Reshaping a nanobody against a Leucobacter transcriptional regulator

The target is a Leucobacter transcriptional regulator with an XRE-family helix-turn-helix domain.

Target sequence: MVLMRQEIGDVLRDFRLQKGRTLRQVAGEASVALGYLSEVERGQKEASSEILAAVAEALQTPLSVIMGEVSERLAVIEGLSLPISSGVPDTVPAEFVSGYAPALVS

Starting nanobody, numbered sequentially along the chain: EVQLVESGGGLVQPGGSLRLSCAASDYIRSFNTTGWYRQAPGKGREFVAAISRYGLGYYADSVKGRFTISRDNSKNTVYLQMNSLRAEDTAVYYCAARDSSNPGITYWGQGTQVTVSS

This is the structural model for those sequences.
Amino acid sequence: MVLMRQEIGDVLRDFRLQKGRTLRQVAGEASVALGYLSEVERGQKEASSEILAAVAEALQTPLSVIMGEVSERLAVIEGLSLPISSGVPDTVPAEFVSGYAPALVS
Amino acid sequence: EVQLVESGGGLVQPGGSLRLSCAASDYIRSFNTTGWYRQAPGKGREFVAAISRYGLGYYADSVKGRFTISRDNSKNTVYLQMNSLRAEDTAVYYCAARDSSNPGITYWGQGTQVTVSS
Repeated sequence: MVLMRQEIGDVLRDFRLQKGRTLRQVAGEASVALGYLSEVERGQKEASSEILAAVAEALQTPLSVIMGEVSERLAVIEGLSLPISSGVPDTVPAEFVSGYAPALVS
Repeated sequence: EVQLVESGGGLVQPGGSLRLSCAASDYIRSFNTTGWYRQAPGKGREFVAAISRYGLGYYADSVKGRFTISRDNSKNTVYLQMNSLRAEDTAVYYCAARDSSNPGITYWGQGTQVTVSS
């Protein structure tokens, strides 16, 4: 139920690590306490809109990109299913299908 | 039309390693997310790992530290490196890609069997 805070924190941490930044560097640039940002990344605190914007700016990453990634992770977790487009195989097979490594013929 | 082809499954002893591949017929960067799910006999499908269009990899807790997802854009392929395999990793592994142009549409591969047994 309370997963959004965790996903936001995970996404912020992942972008920070991708950019090679330490928690201290980002906290300093965003003018937030190191411990506070640590709690945000671990999903223990919910950052305000202002804090999210400051952290996004410190990461040189548009907030829309950050929130788009959060949205995608929520969708993956929620298991949202829509009808599969024609031309792809049925992807929910029987319980046991041993030895499958077929090449698709287009 | 998007096609996903998995390979690299097989039989392996506990503690062993396998690398799964998922080759796409379209530019892999055109998906919001590409990743792996698995389904063991008698269980529901569960998330394993995914890589976003921004190159961020993320993992289910059960595989974190043992599995690594990566992408090679030049080959339109996503890889799942599976190390320190355990019996509970036995499942059919499915590649899935989420469409960037039609939100909510997910493309699935046929699956590849991974069996970890002593």

All structures and binding outcomes here are computed predictions, with no measurements behind them.

The binder's S52, in CDR2, hydrogen bonds to the target's E69. Does S52A sacrifice predicted binding strength? Yes, a great deal of it. The mutant has no reliable modelled pose. Alanine lacks serine's hydroxyl, so the bond to E69 is probably an important anchor. The starting design remains the baseline, the best design so far.

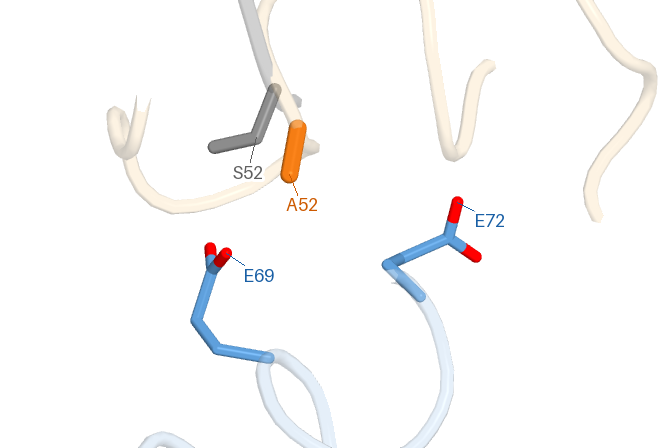
S52A near target E69 and E72, with the old side chain gray, the new one orange and target residues blue. Throughout, dashed lines are the polar contacts of just the one model drawn; some don't hold up in repeat predictions, and the text doesn't count them.

In the binder, CDR1's N32 touches and hydrogen bonds to target E72. In CDR2, Y54 rests on target F15 and V65 and makes a backbone hydrogen bond with Q18, while Y58 lies against target R73. What happens to predicted binding if we go with N32S, Y54F and Y58L? It gets much weaker. No dependable pose emerges, and the three changes cannot be judged separately.

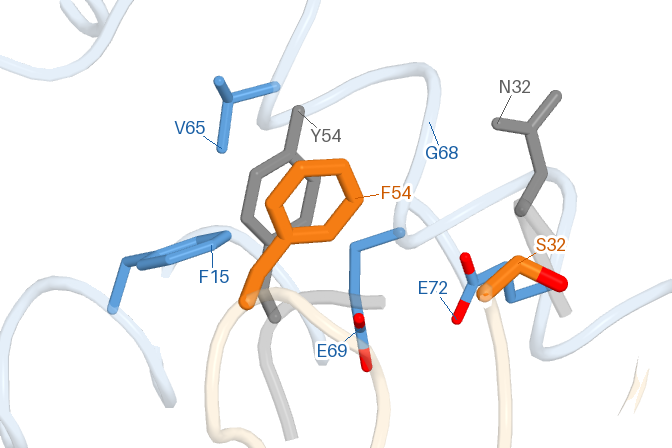
Y54F and N32S with target F15, V65, E69 and E72.

Take binder Y54 alone, with its ring on target F15 and V65. Is Y54N one to keep, cut or shrug at? Keep; predicted binding improves. The pose shifts, and asparagine gives up V65, retains F15 and the backbone bond with Q18, and adds a hydrogen bond to target E69. A compact amide seems to suit this spot beside a carboxylate. Y54N enters the baseline.

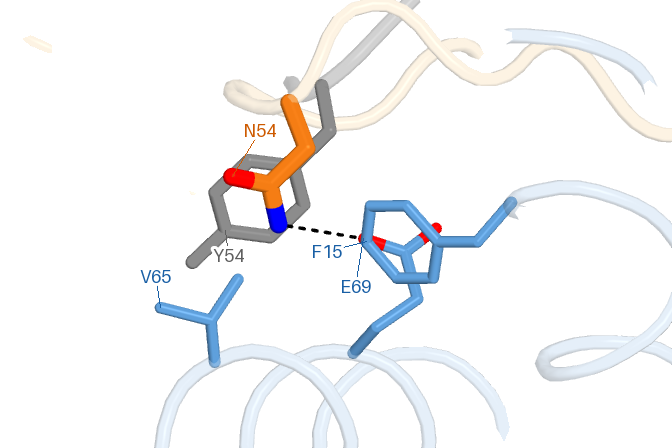
Y54N with target F15, V65 and E69.

In CDR1, binder R29 has no lasting contact, while T33 hydrogen bonds to target E72 and touches V76. In CDR2, G55 only grazes target Q18. Good or bad for predicted binding: R29D, T33S and G55N together? Good. D29 and N55 engage the target no more than their predecessors, while S33 keeps the E72 bond and leans on E72 instead of V76. In the adjusted pose, binder Y58 and CDR3's R98 reach target V76, and N32 loses its bond to E72. No single change can claim the gain, and all three join the baseline.

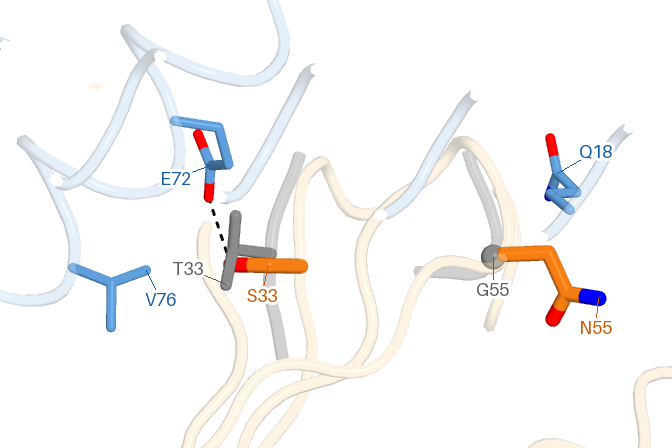
T33S and G55N with target Q18, E72 and V76.

Binder N54 now touches target F15 and bonds with Q18 and E69. Is N54L predicted to be a gain-of-affinity change? No, it sharply reduces expected affinity. The pose moves, and leucine retains the F15 and Q18 contacts but cannot hydrogen bond to E69. Putting a greasy side chain beside that charge is a likely part of the cost.

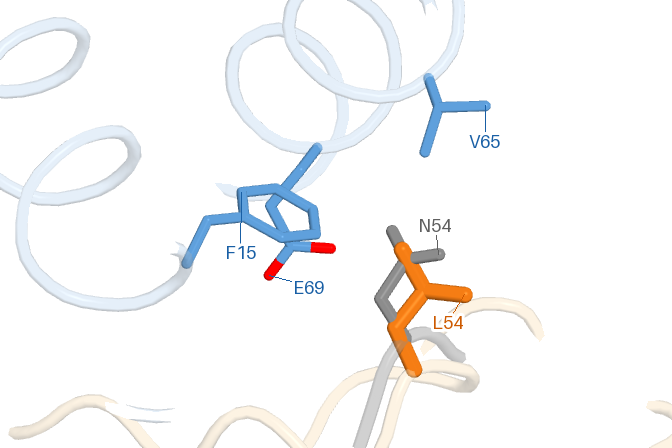
N54L with target F15, V65 and E69.

Binder S33 hydrogen bonds to target E72, and CDR2's L56 nestles among target D14, F15, Q18 and E69. Do S33N and L56F together sacrifice modelled binding strength? Yes, some is lost. F56 keeps leucine's neighbors, but N33 trades E72 for V76. As the binder repositions, its N32 regains the E72 bond and its Y58 leaves V76. Either larger side chain could be responsible, and neither is kept.

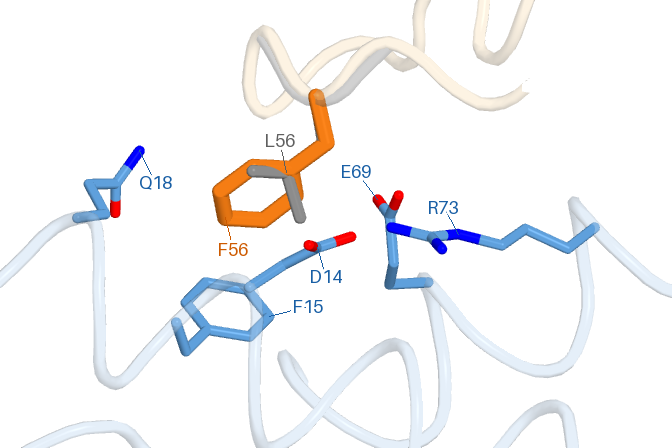
L56F with target D14, F15, Q18, E69 and R73, the old binder overlaid on the new pose.

The binder's G57, in CDR2, just brushes target D14. What happens to predicted binding with G57T? It falls steeply. Threonine finds no steady partner and the pose shifts. Binder Y58 and R98 both leave target V76, although new contacts form from N54 and Y58 to target E69 and from R98 to A75. Glycine may allow a backbone shape that branched threonine resists.

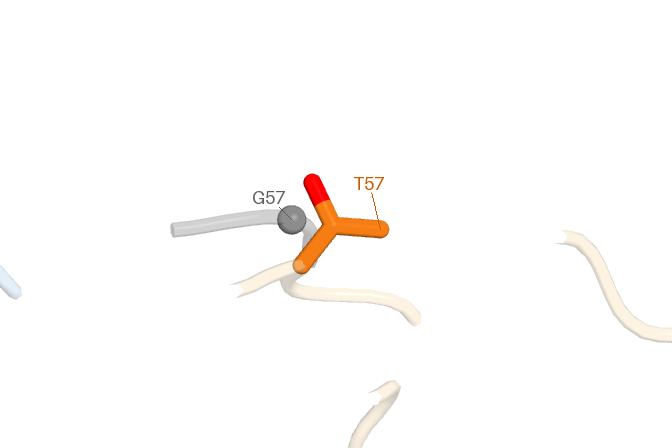
G57T, with no target residue near enough to be drawn.

Return to binder N54, which sits on target F15 and bonds with Q18 and E69. What is your call on N54K: keep, cut or indifferent? Cut; predicted binding is far worse. In an altered pose, lysine touches F15 and V65 and holds the Q18 backbone bond, but forms neither a hydrogen bond nor a salt bridge with E69. Its long chain probably cannot place the charge usefully.

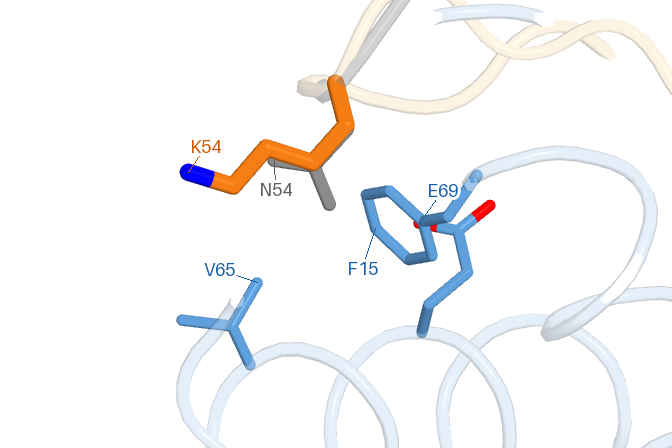
N54K with target F15, V65 and E69, the old binder overlaid on the new pose.

Binder Y58 lies against target R73 and V76. Good or bad for modelled binding: Y58T? Neither, really. Threonine still touches R73 and adds a hydrogen bond to it, while both this position and binder R98 lose V76 as the pose adjusts. The polar gain may offset the lost packing. The baseline keeps Y58.

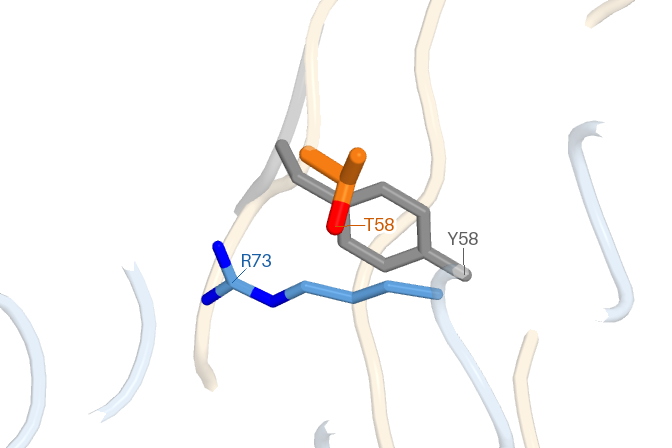
Y58T with target R73, the old binder overlaid on the new pose.

Binder S33 rests against target E72 and hydrogen bonds to it. Does S33R raise predicted affinity? No, it lowers it greatly. Arginine does form a salt bridge with E72 and touches V76, and binder N32 bonds to E72 again. But the binder moves, pulling its framework Y37 off target L80 and its R98 off V76. The extra bulk likely costs more than the charge pairing returns.

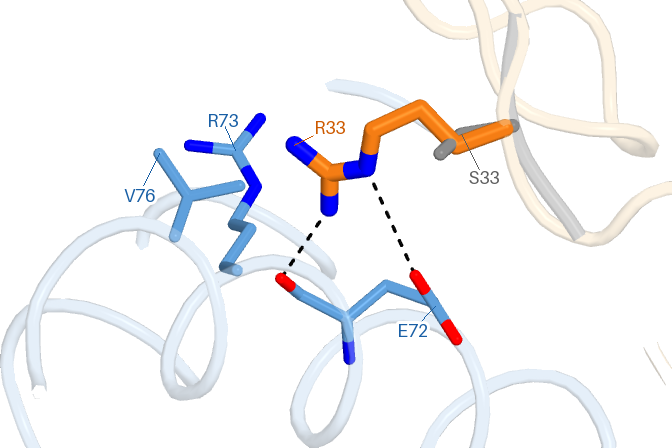
S33R with target E72, R73 and V76, the old binder overlaid on the new pose.

Binder L56 fills the space among target D14, F15, Q18 and E69. Does L56T give up computed binding strength? Yes, heavily, and the mutant has no trustworthy pose. Shorter and more polar, threonine probably cannot cover F15 and the surrounding side chains as leucine does.

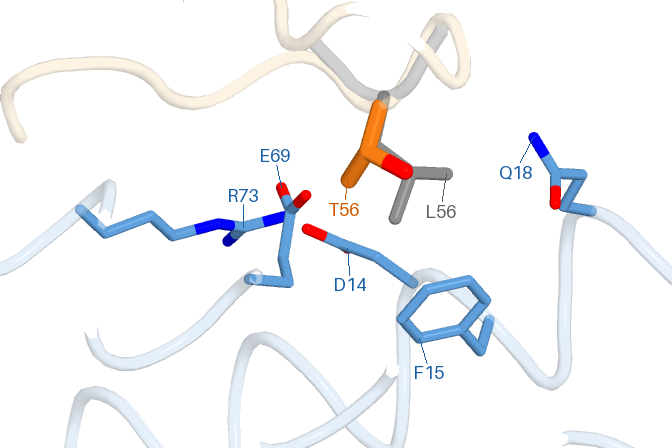
L56T with target D14, F15, Q18, E69 and R73, the mutant overlaid on the earlier pose.

Besides that L56 contact, binder Y58 covers target R73 and V76, and binder R98 touches V76 and E72, forming a salt bridge with the latter. What becomes of predicted binding with L56K, Y58F and R98I? It gets far weaker, with no convincing pose. Losing the leucine or the salt bridge could each explain this, but the mutant does not separate them.

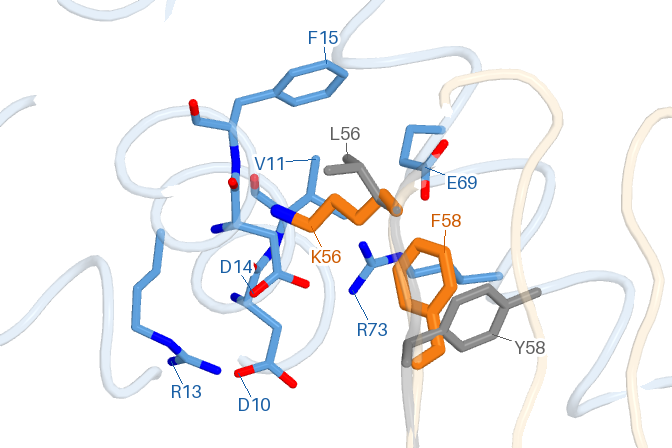
L56K and Y58F with target D14, F15, E69 and R73, the mutant overlaid on the earlier pose.

Binder N32 touches target E72, and L56 sits in its niche by target F15. Keep, cut or indifferent on N32D with L56Y? Cut; expected binding worsens severely, and the pose is unresolved. Aspartate may repel E72, tyrosine may crowd the niche, or both.

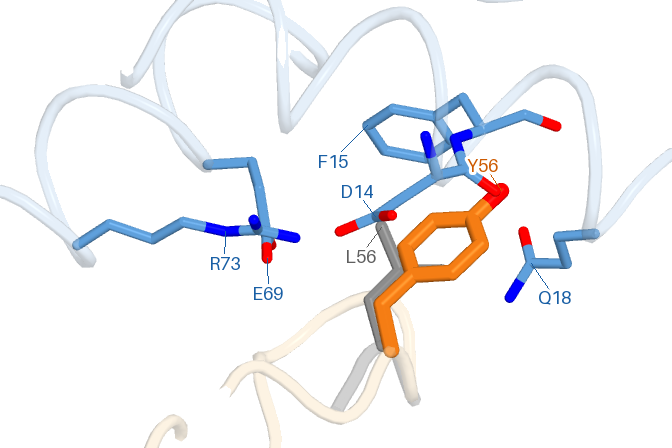
L56Y with target D14, F15, Q18, E69 and R73, the mutant overlaid on the earlier pose.

Again binder N32 starts against target E72, with Y58 on target R73 and V76. Are N32R and Y58F together good or bad for predicted binding? Good. F58 keeps both partners without a hydroxyl, R32 only skims E72, and binder R98 slips off V76 as the pose shifts. These contacts do not explain the gain, though added positive charge near an acidic surface might help. Both changes pass into the baseline.

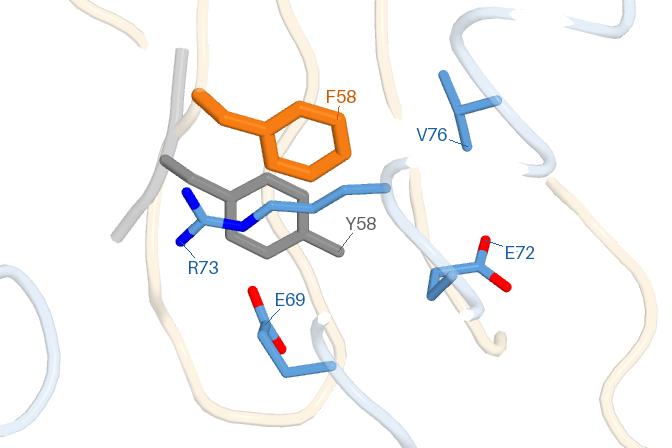
Y58F with target E69, E72, R73 and V76.

In CDR2, binder A50 has no steady partner, N54 engages target F15, Q18 and E69, and F58 covers target R73 and V76. Do A50S, N54F and F58E together increase predicted affinity? No, they reduce it drastically and leave no credible pose. Removing the amide that bonds to E69 and putting a charge near V76 are both plausible causes.

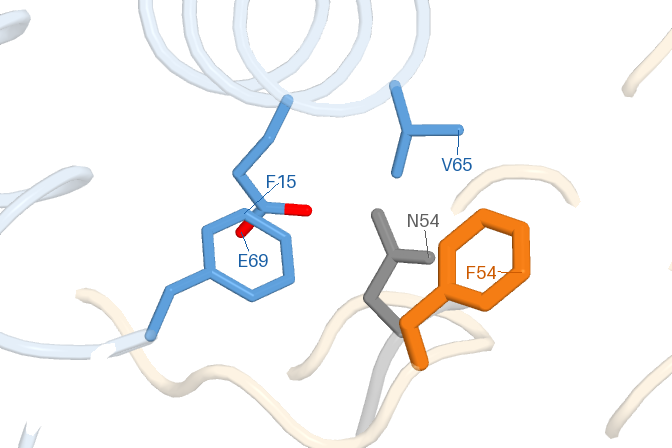
N54F with target F15, V65 and E69, the mutant overlaid on the earlier pose.

Binder R98 lies against target E72 and forms a salt bridge with it. Does R98F cost predicted binding strength? Yes, it does. Phenylalanine makes no lasting contact, and a new backbone hydrogen bond between binder S33 and E72 in the shifted pose does not compensate. The charge pair appears worth keeping.

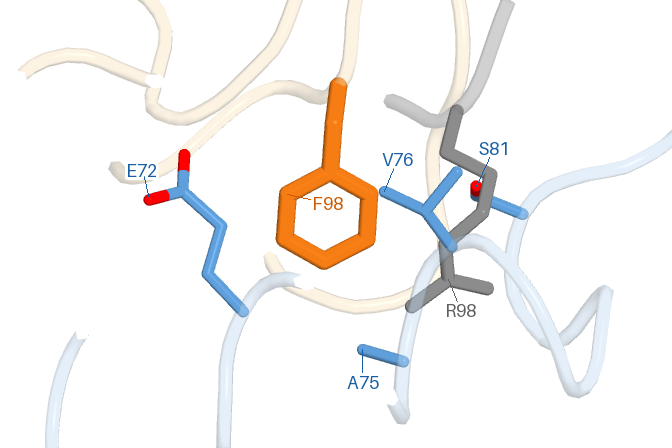
R98F with target E72, A75, V76 and S81.

Binder N54 holds its place on target F15, bonded to Q18 and E69. What happens to modelled binding if we choose N54H? It becomes much weaker. Histidine preserves all those interactions and adds packing on V65 and E69, so the contacts do not explain the loss. The pose does move, which suggests that a good fit here depends on size and shape as well as hydrogen bonding.

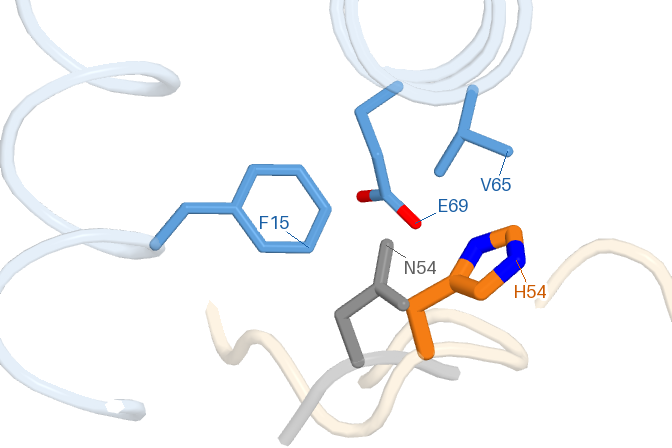
N54H with target F15, V65 and E69.

The best design overall carries R29D, N32R, T33S, Y54N, G55N and Y58F. It is predicted to bind far better than the start, and its interface is modelled with confidence.

Final sequence: EVQLVESGGGLVQPGGSLRLSCAASDYIDSFRSTGWYRQAPGKGREFVAAISRNNLGFYADSVKGRFTISRDNSKNTVYLQMNSLRAEDTAVYYCAARDSSNPGITYWGQGTQVTVSS

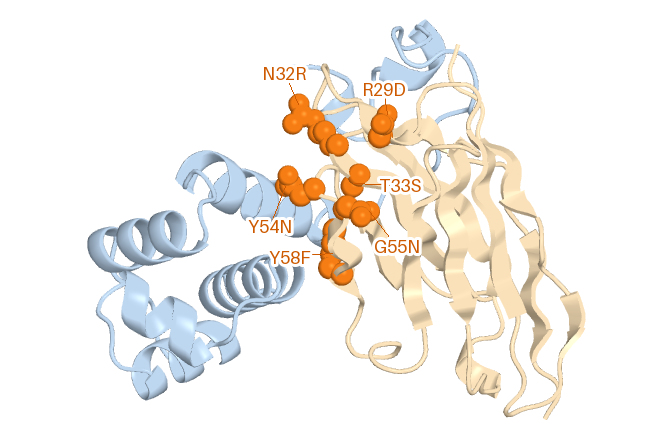
The final complex, with the target pale blue, the binder pale orange and side chains that differ from the start as orange spheres.

The predictions favor a binder that meets the target's helical glutamates with well-fitted polar groups. Target E69 takes hydrogen bonds from binder S52 and the compact N54. Target E72 pairs with a small hydroxyl side chain at binder position 33 and a positive arginine at 98.

Around these, the models favor leucine at binder position 56 against target D14, F15, Q18 and E69, followed by glycine at 57. Position 58 is more forgiving: phenylalanine or tyrosine covers target R73 and V76, and threonine does about as well as tyrosine. The binder's framework adds hydrophobic contacts that no change tests directly, with F47 on target V76, Y37 and F47 on L80, and W108 on I84 in the same target loop.

The predictions argue against removing the hydroxyl at 52 or the charge at 98, placing a greasy or bulky side chain at 54, shortening 56 to threonine, or forcing arginine into 33. An added contact or an opposite charge is no guarantee of better predicted binding, especially when the binder has to move to accommodate it.